A single leucine on a helix of the target, helicase BlpT, lay where the starting nanobody's CDR1, CDR3 and framework converged. All structures and binding outcomes described here were computed from modelled interfaces, and none was measured.

Target sequence: MEDKELITNATQLLSELNKSFQSCKQGRADDIRLQELQNTTLQELKKAEKLNNSILIDLEKFYQRTSLLIGLGSLKLNDQARTAWRNYDKFHYEHVKHVLTLYGPVFGF

Starting nanobody: QLQLVESGGGLVQAGGSMRLSCAASRNIGNMVLGWHRQAPGKQRELVAKIEGTVPEYADSVKGRFTISRDNTKNTVYLQMNSLKVEDTAVYYCAAYGFSTGRLYWGQGTQVTVSS

Predicted structure:
């Protein structure tokens, strides 16, 4: 998959997550945290031309912090947002996490 | 593989106190630790979590519950004061590892608050 296609796919998946999240966010602390994570990550993707190491690290940080909010935190997602997260999770595993692990251990952010 | 085992639950009168412990089978440094609870007929909900030394609490327990951790003993605690009947639930210890993305749960301990 070409780098521009990967950036486009990541942007589409995160945009769908952000869109579906709008319908279920309630202004709680974890909602604010997720909104900030999405805003920052989408801004970095807008600038990117390829999935270089800097973008891969940004996406990994987004993934780790969002997974924490969903798994251990108090974030509440409706079915649409959960589906959007699962779609991103699959993309992330195949194109971000897998690639990062080829370069060495993945550290927590 | 990380195993979490809760203890300290039981029966307590409203207004009373109880301390839950959660023993981890491995080092819990660099993990986010938490307590969730599930009351009959309800969904599991976050009660408290601690990342590093920074705790966070559900609004329903703020000022009454305190989470703490002792990394040298691989243990996380929940001190519960001013207990109410609505605090009755199974309490679960949880741990999240950032680098693995894995979430670990204990088997749970029953807390019953009688009026």
């Amino acid at each position: 998959m070409e780098d521009k296609e990967l950036i486009t796919n990541a942007t589409q998946l995160l945009s769908e997550l952000n869109k579906s999240f709008q319908s279920c966010k309630q202004g709680r602390a974890d909602d604010i945290r997720l909104q900030e994570l999405q805003n920052t990550t989408l801004q970095e993707l807008k600038k990117a031309e390829k999935l270089n190491n800097s973008i891969l690290i940004d996406l990994e940080k987004f993934y780790q912090r969002t997974s924490l909010l969903i798994g251990l935190g108090s974030l509440k997602l409706n079915d649409q947002a959960r589906t959007a997260w699962r779609n991103y999770d699959k993309f992330h595993y195949e194109h971000v996490k897998h690639v990062l692990t080829l370069y060495g251990p993945v550290f927590g952010f | 593989q990380l195993q979490l085992v809760e203890s300290g639950g039981g029966l307590v009168q409203a207004g009373g106190s109880m301390r839950l412990s959660c023993a981890a089978s491995r080092n819990i440094g660099n993990m986010v630790l938490g307590w969730h609870r599930q009351a009959p007929g309800k969904q599991r909900e976050l009660v408290a979590k601690i990342e590093g030394t920074v705790p966070e609490y559900a609004d329903s327990v703020k000022g009454r519950f305190t989470i703490s951790r002792d990394n040298t003993k691989n243990t996380v605690y929940l001190q519960m004061n001013s207990l109410k009947v609505e605090d009755t639930a199974v309490y679960y210890c949880a741990a999240y590892g950032f680098s693995t993305g894995r979430l670990y749960w204990g088997q749970g301990t029953q807390v019953t608050v009688s009026s």

Residues are numbered sequentially along each chain, not by an antibody scheme. That leucine, target L72, formed a hydrophobic patch with L68, covered by binder V32, H36, Y96, F98 and L103. Nearby, binder E51 and E56 paired with target R65 and R33, respectively. Each candidate was built on and compared with the baseline, the best design up to that point.

## Candidate 1: F98Y

F98Y added a hydroxyl to a CDR3 ring that rested against target Q64, R65, L68 and G108. Per the model, it probably lowered affinity sharply. No reliable binding arrangement emerged, perhaps because the site could not readily accommodate the hydroxyl.

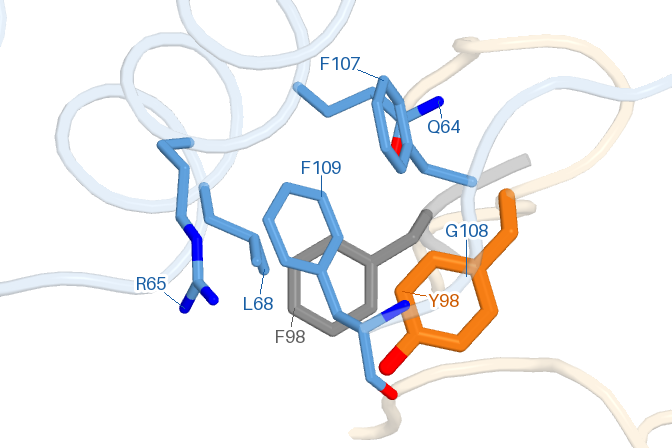
F98Y, with the old side chain in gray, the new in orange, and target residues including Q64, R65 and L68 in blue. Only one of the repeated predictions is pictured each time, with dashes for its possible hydrogen bonds; some don't hold up in repeat predictions, and the text doesn't count them.

## Candidate 2: E56W

E56W replaced the CDR2 glutamate that formed a salt bridge with target R33 while lying near the like-charged D30. It appeared to impair predicted binding severely. The nanobody's placement became uncertain, plausibly through lost charge pairing, added bulk or both.

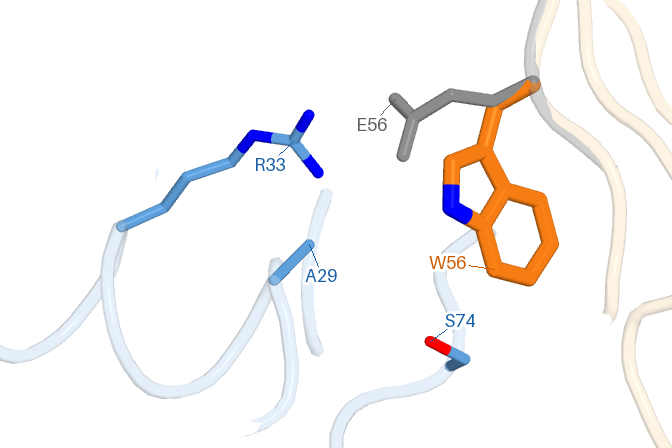
E56W laid onto the baseline pose, beside target A29, R33 and S74.

## Candidate 3: F98H

F98H put a smaller, polar ring in place of the phenyl lying against target Q64, R65 and L68. The computed verdict was a greatly impaired binder. No dependable complex formed, suggesting that histidine could not replace phenylalanine's hydrophobic surface.

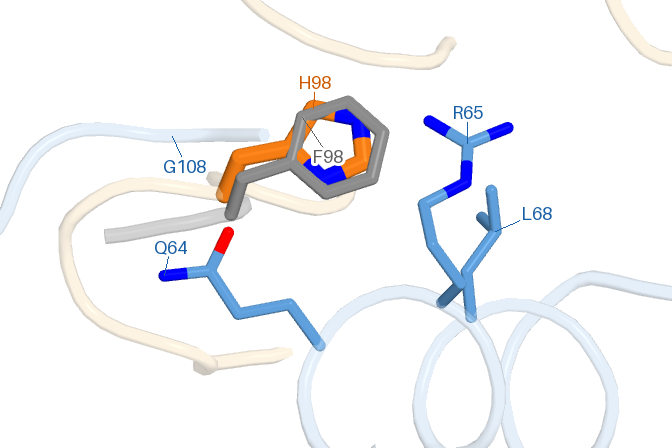
F98H overlaid on the baseline pose, with target Q64, R65, L68 and G108.

## Candidate 4: G34M/F98H

G34M/F98H repeated the histidine mutation and enlarged a CDR1 glycine that only grazed target L72. According to the model, the pair probably reduced affinity steeply, leaving the interface undefined. F98H alone had done likewise, so the effect of G34M remained unknown.

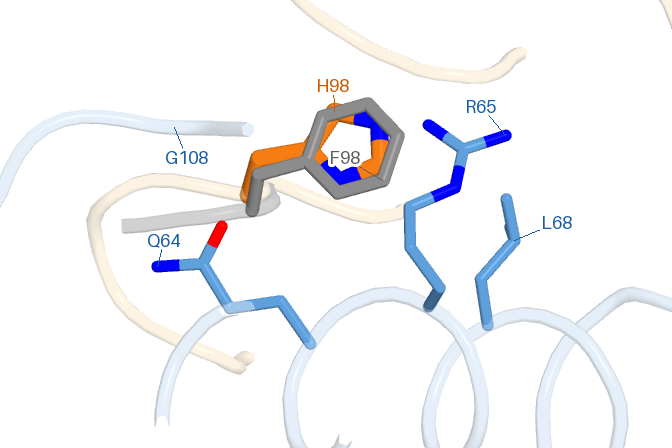
F98H from the double mutant, laid onto the baseline pose near target Q64, R65 and L68.

## Candidate 5: Y96D

Y96D removed a CDR3 tyrosine that contacted target S67 and L68 and hydrogen-bonded to the Q64 backbone. It appeared to weaken modelled binding greatly. No trustworthy pose resulted, probably because a short, charged side chain suited the leucine patch poorly.

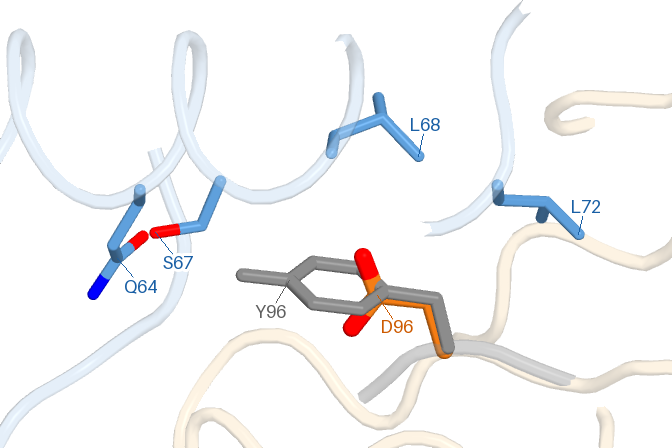
Y96D superimposed on the baseline pose, with target Q64, S67, L68 and L72.

## Candidate 6: Y96F

Y96F deleted only the tyrosine's hydroxyl, its link to the target Q64 backbone. The predicted verdict was an improved binder, which became the baseline. F96 kept target S67 and L68 and also reached L72, while the backbone of binder S99 gained a hydrogen bond to target K97. Without its polar tether, the ring may have settled better against the leucines.

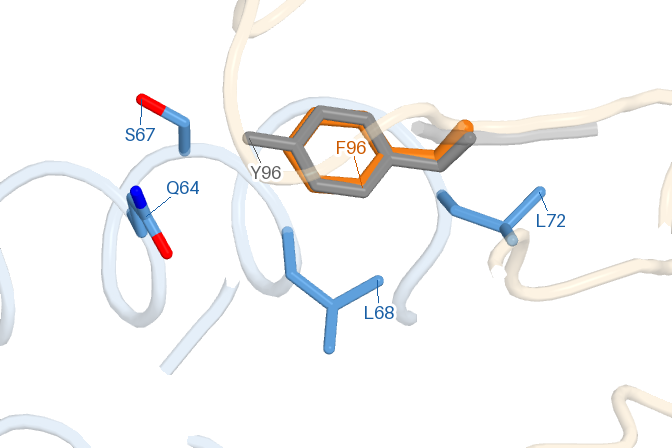
Y96F beside target Q64, S67, L68 and L72.

## Candidate 7: E56L

E56L exchanged the acidic partner of target R33 for a hydrophobic residue of similar size. Per the model, affinity probably fell steeply. The complex was again poorly defined, which implicated lost charge more than bulk.

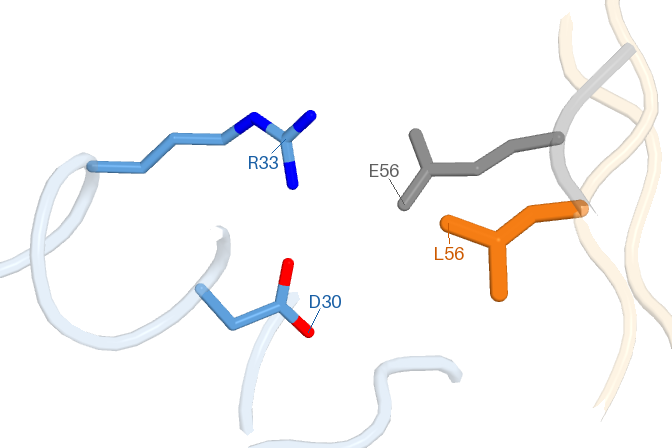
E56L near target D30 and R33.

## Candidate 8: F96E

F96E placed a carboxylate where the ring had met target S67, L68 and L72. It appeared to damage predicted binding severely, and no clear docking position emerged. As with aspartate, burying a charge against leucines was probably costly.

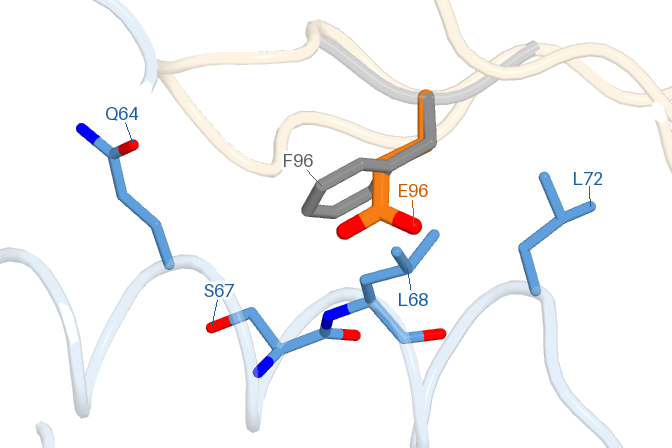
F96E laid onto the baseline pose, facing target S67, L68 and L72.

## Candidate 9: E56Q

E56Q neutralized the glutamate paired with target R33 while preserving its shape. The modelled verdict was an impaired binder. Q56 held no lasting contact, binder H36 lost its hydrogen bond to the target L72 backbone, and binder K49 no longer lay near R33. The loss was milder than with leucine or tryptophan, suggesting that polarity helped but could not replace charge.

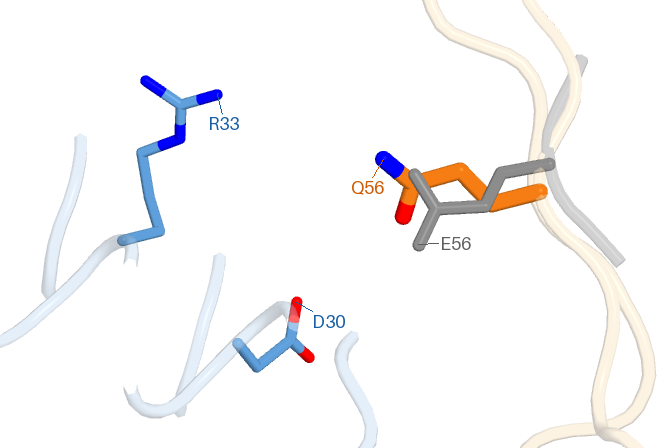
E56Q beside target D30 and R33.

## Candidate 10: S99R

S99R lengthened a CDR3 residue whose backbone hydrogen-bonded to target K97. By the model's estimate, it probably left affinity about the same, and it was not kept. R99 lost that bond but touched target V106, possibly an even trade.

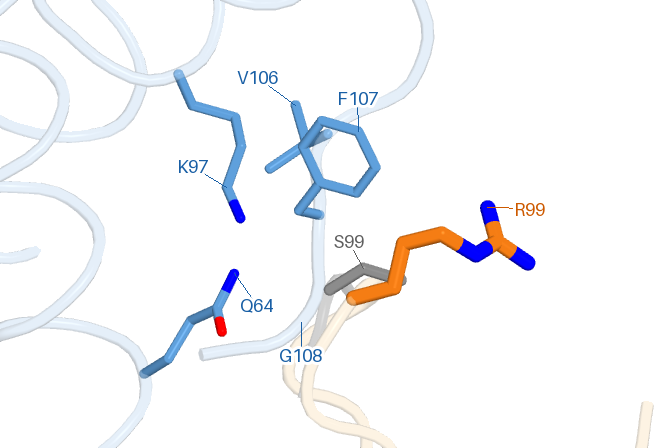
S99R with target K97, V106 and F107.

## Candidate 11: F96N

F96N substituted a small amide for the ring covering target S67, L68 and L72. It appeared to impair computed binding greatly. The nanobody could not be placed reliably, suggesting that even uncharged polar groups suited this patch poorly.

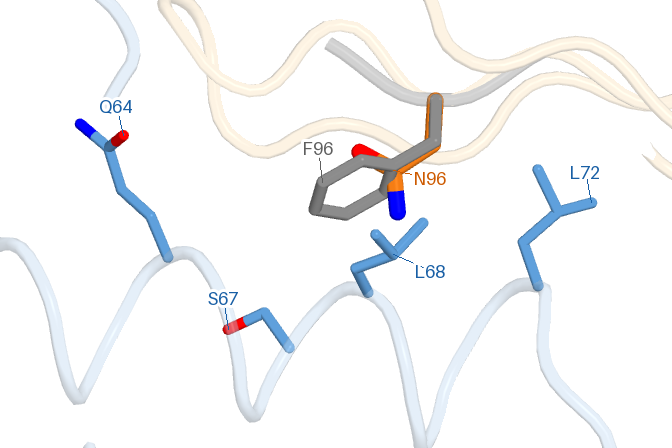
F96N overlaid on the baseline pose, near target S67, L68 and L72.

## Candidate 12: F98Y

F98Y again added a hydroxyl to the ring against target Q64, R65, L68 and G108, now with binder F96 present. The predicted verdict was a weaker binder. Y98 retained only G108, although binder S99 picked up target V106. The hydroxyl apparently displaced the ring from the helix.

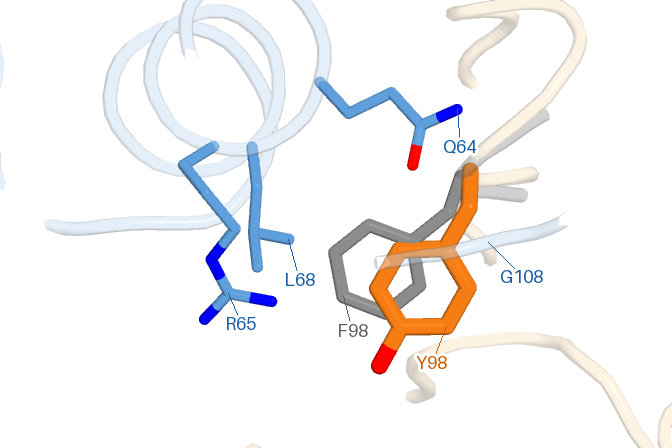
F98Y beside target Q64, R65, L68 and G108.

## Candidate 13: F96S/L103I

F96S/L103I removed the ring on the target's leucine patch and reshaped a CDR3 leucine touching target G71 and L72. Per the model, the pair probably cut affinity drastically, with no credible pose. Other mutations at binder position 96 made serine the likelier cause, but neither change was isolated.

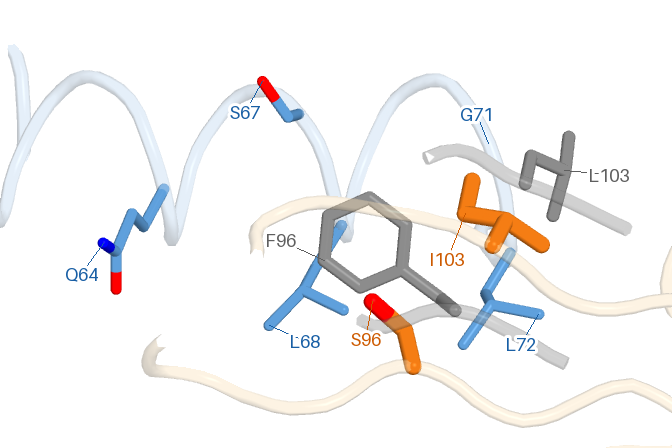
F96S/L103I with target S67, L68, G71 and L72.

## Candidate 14: L103T

L103T replaced the leucine against target G71 and L72 with a smaller, hydroxyl-bearing residue. It appeared to improve predicted binding greatly and joined the baseline. T103 kept both contacts and hydrogen-bonded to the target L72 backbone, while binder F98 regained a backbone hydrogen bond to target Q64 seen in the starting design. Threonine plausibly suited the helix end, where backbone groups are free to take partners.

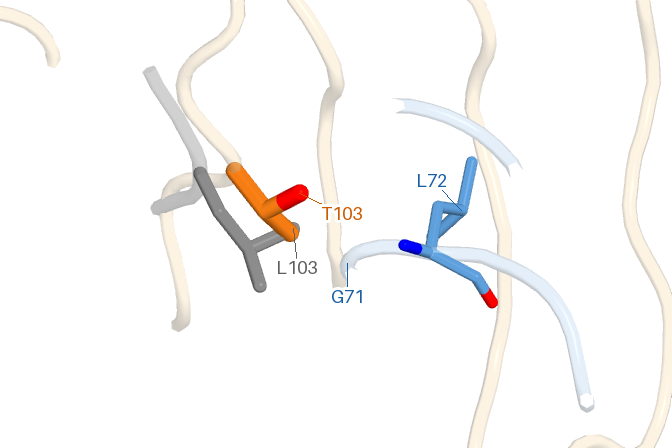
L103T against target G71 and L72.

## Candidate 15: F96L

F96L kept a hydrophobic side chain at the position facing target S67, L68 and L72 but removed the ring. The computed verdict was a much poorer binder. The nanobody docked differently, with L96 against target L102, Y103 and F107. Hydrophobicity alone seemed insufficient to hold the original arrangement.

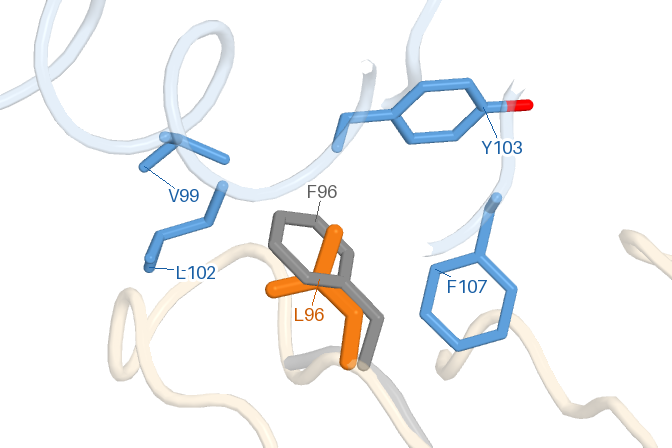
F96L with the old binder laid onto the new pose, near target L102, Y103 and F107.

## Candidate 16: G97E/G101A

G97E/G101A replaced two CDR3 glycines: G97 had no persistent target contact, and G101 brushed target Y63 and S67. According to the model, the pair probably raised affinity, and both were carried forward. A101 rested on target Y63, while E97 stayed unengaged. Around target L72, binder K49 and A94 gained contact, H36 lost its packing and T103 lost its hydrogen bond. The added methyl or a stiffer loop may have helped, but neither mutation was tested alone.

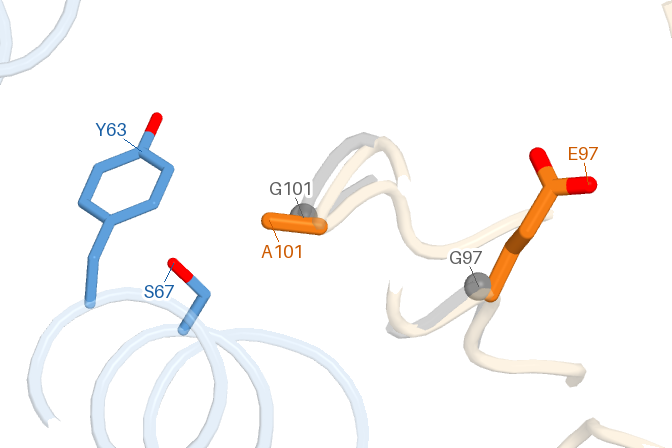
G97E/G101A with target Y63 and S67.

## Candidate 17: S99G

S99G stripped the side chain from the serine bonded to target K97. It appeared to have little effect on predicted binding and was not adopted. The G99 backbone bonded to both target K97 and Q64, binder F98 lost its Q64 bond, and binder H36 replaced K49 and A94 against target L72. These shifts may have cancelled out.

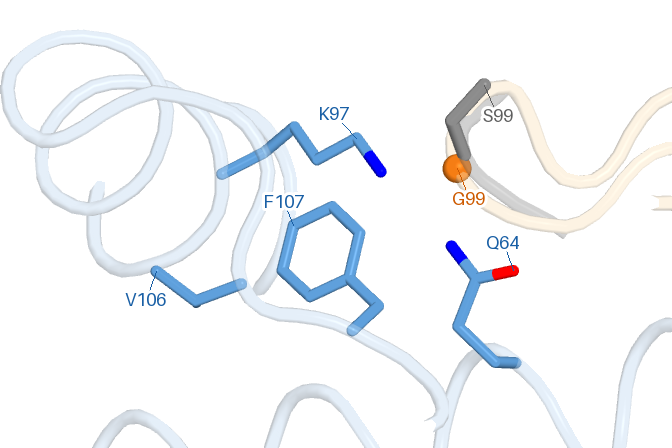
S99G near target Q64, K97, V106 and F107.

## Candidate 18: E51K

E51K reversed the charge of the CDR2 residue salt-bridged to target R65. The modelled verdict was a severely impaired binder. No well-defined complex remained, consistent with attraction turning into repulsion.

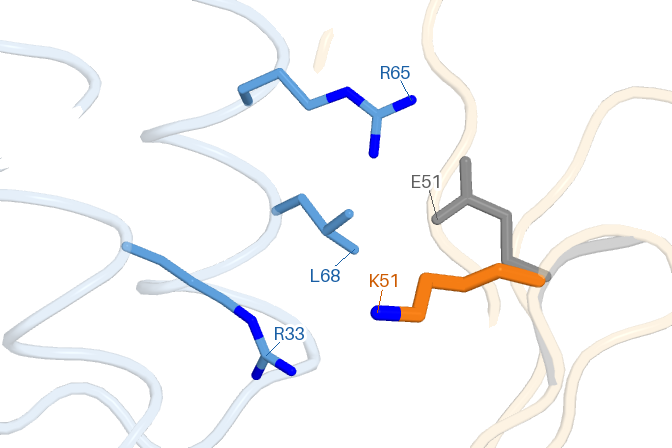
E51K laid onto the baseline pose, with target R33, R65 and L68.

## Candidate 19: S99T

S99T added a methyl to the serine whose backbone engaged target K97. Per the model, it probably did not alter affinity appreciably, and the baseline stood. T99 kept the bond and touched target F107, a contact that brought no evident benefit.

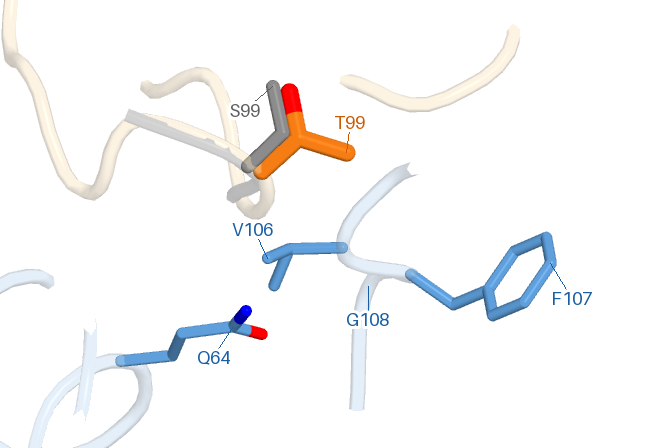
S99T beside target Q64, V106, F107 and G108.

## Overall result

Candidate 16, carrying Y96F/G97E/G101A/L103T, ranked highest. It was predicted to bind far better than the starting nanobody, through a confidently modelled interface.

Final nanobody: QLQLVESGGGLVQAGGSMRLSCAASRNIGNMVLGWHRQAPGKQRELVAKIEGTVPEYADSVKGRFTISRDNTKNTVYLQMNSLKVEDTAVYYCAAFEFSTARTYWGQGTQVTVSS

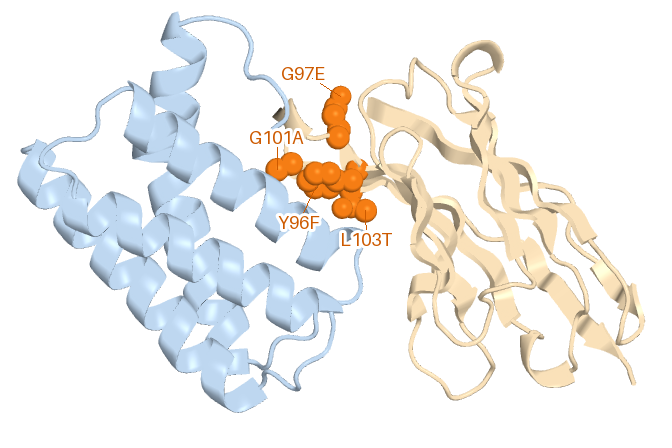
The final complex, with the target in pale blue, the binder in pale orange and side chains differing from the start as orange spheres.

The predictions favored phenylalanine at binder positions 96 and 98, covering target L68, L72 and the adjoining helix. Tyrosine was inferior at both, as were histidine at 98 and charged, small polar or aliphatic residues at 96. They also favored glutamates at binder positions 51 and 56, opposite target R65 and R33.

At binder position 103, threonine was strongly preferred to leucine, although its hydrogen bond did not persist and may not explain the gain. Binder E97 and A101 were favored as a pair, while position 99 tolerated glycine, threonine and arginine. The changes to avoid, by these predictions, were adding polarity to the two central rings, removing them, and neutralizing or reversing the charges facing the target's arginines.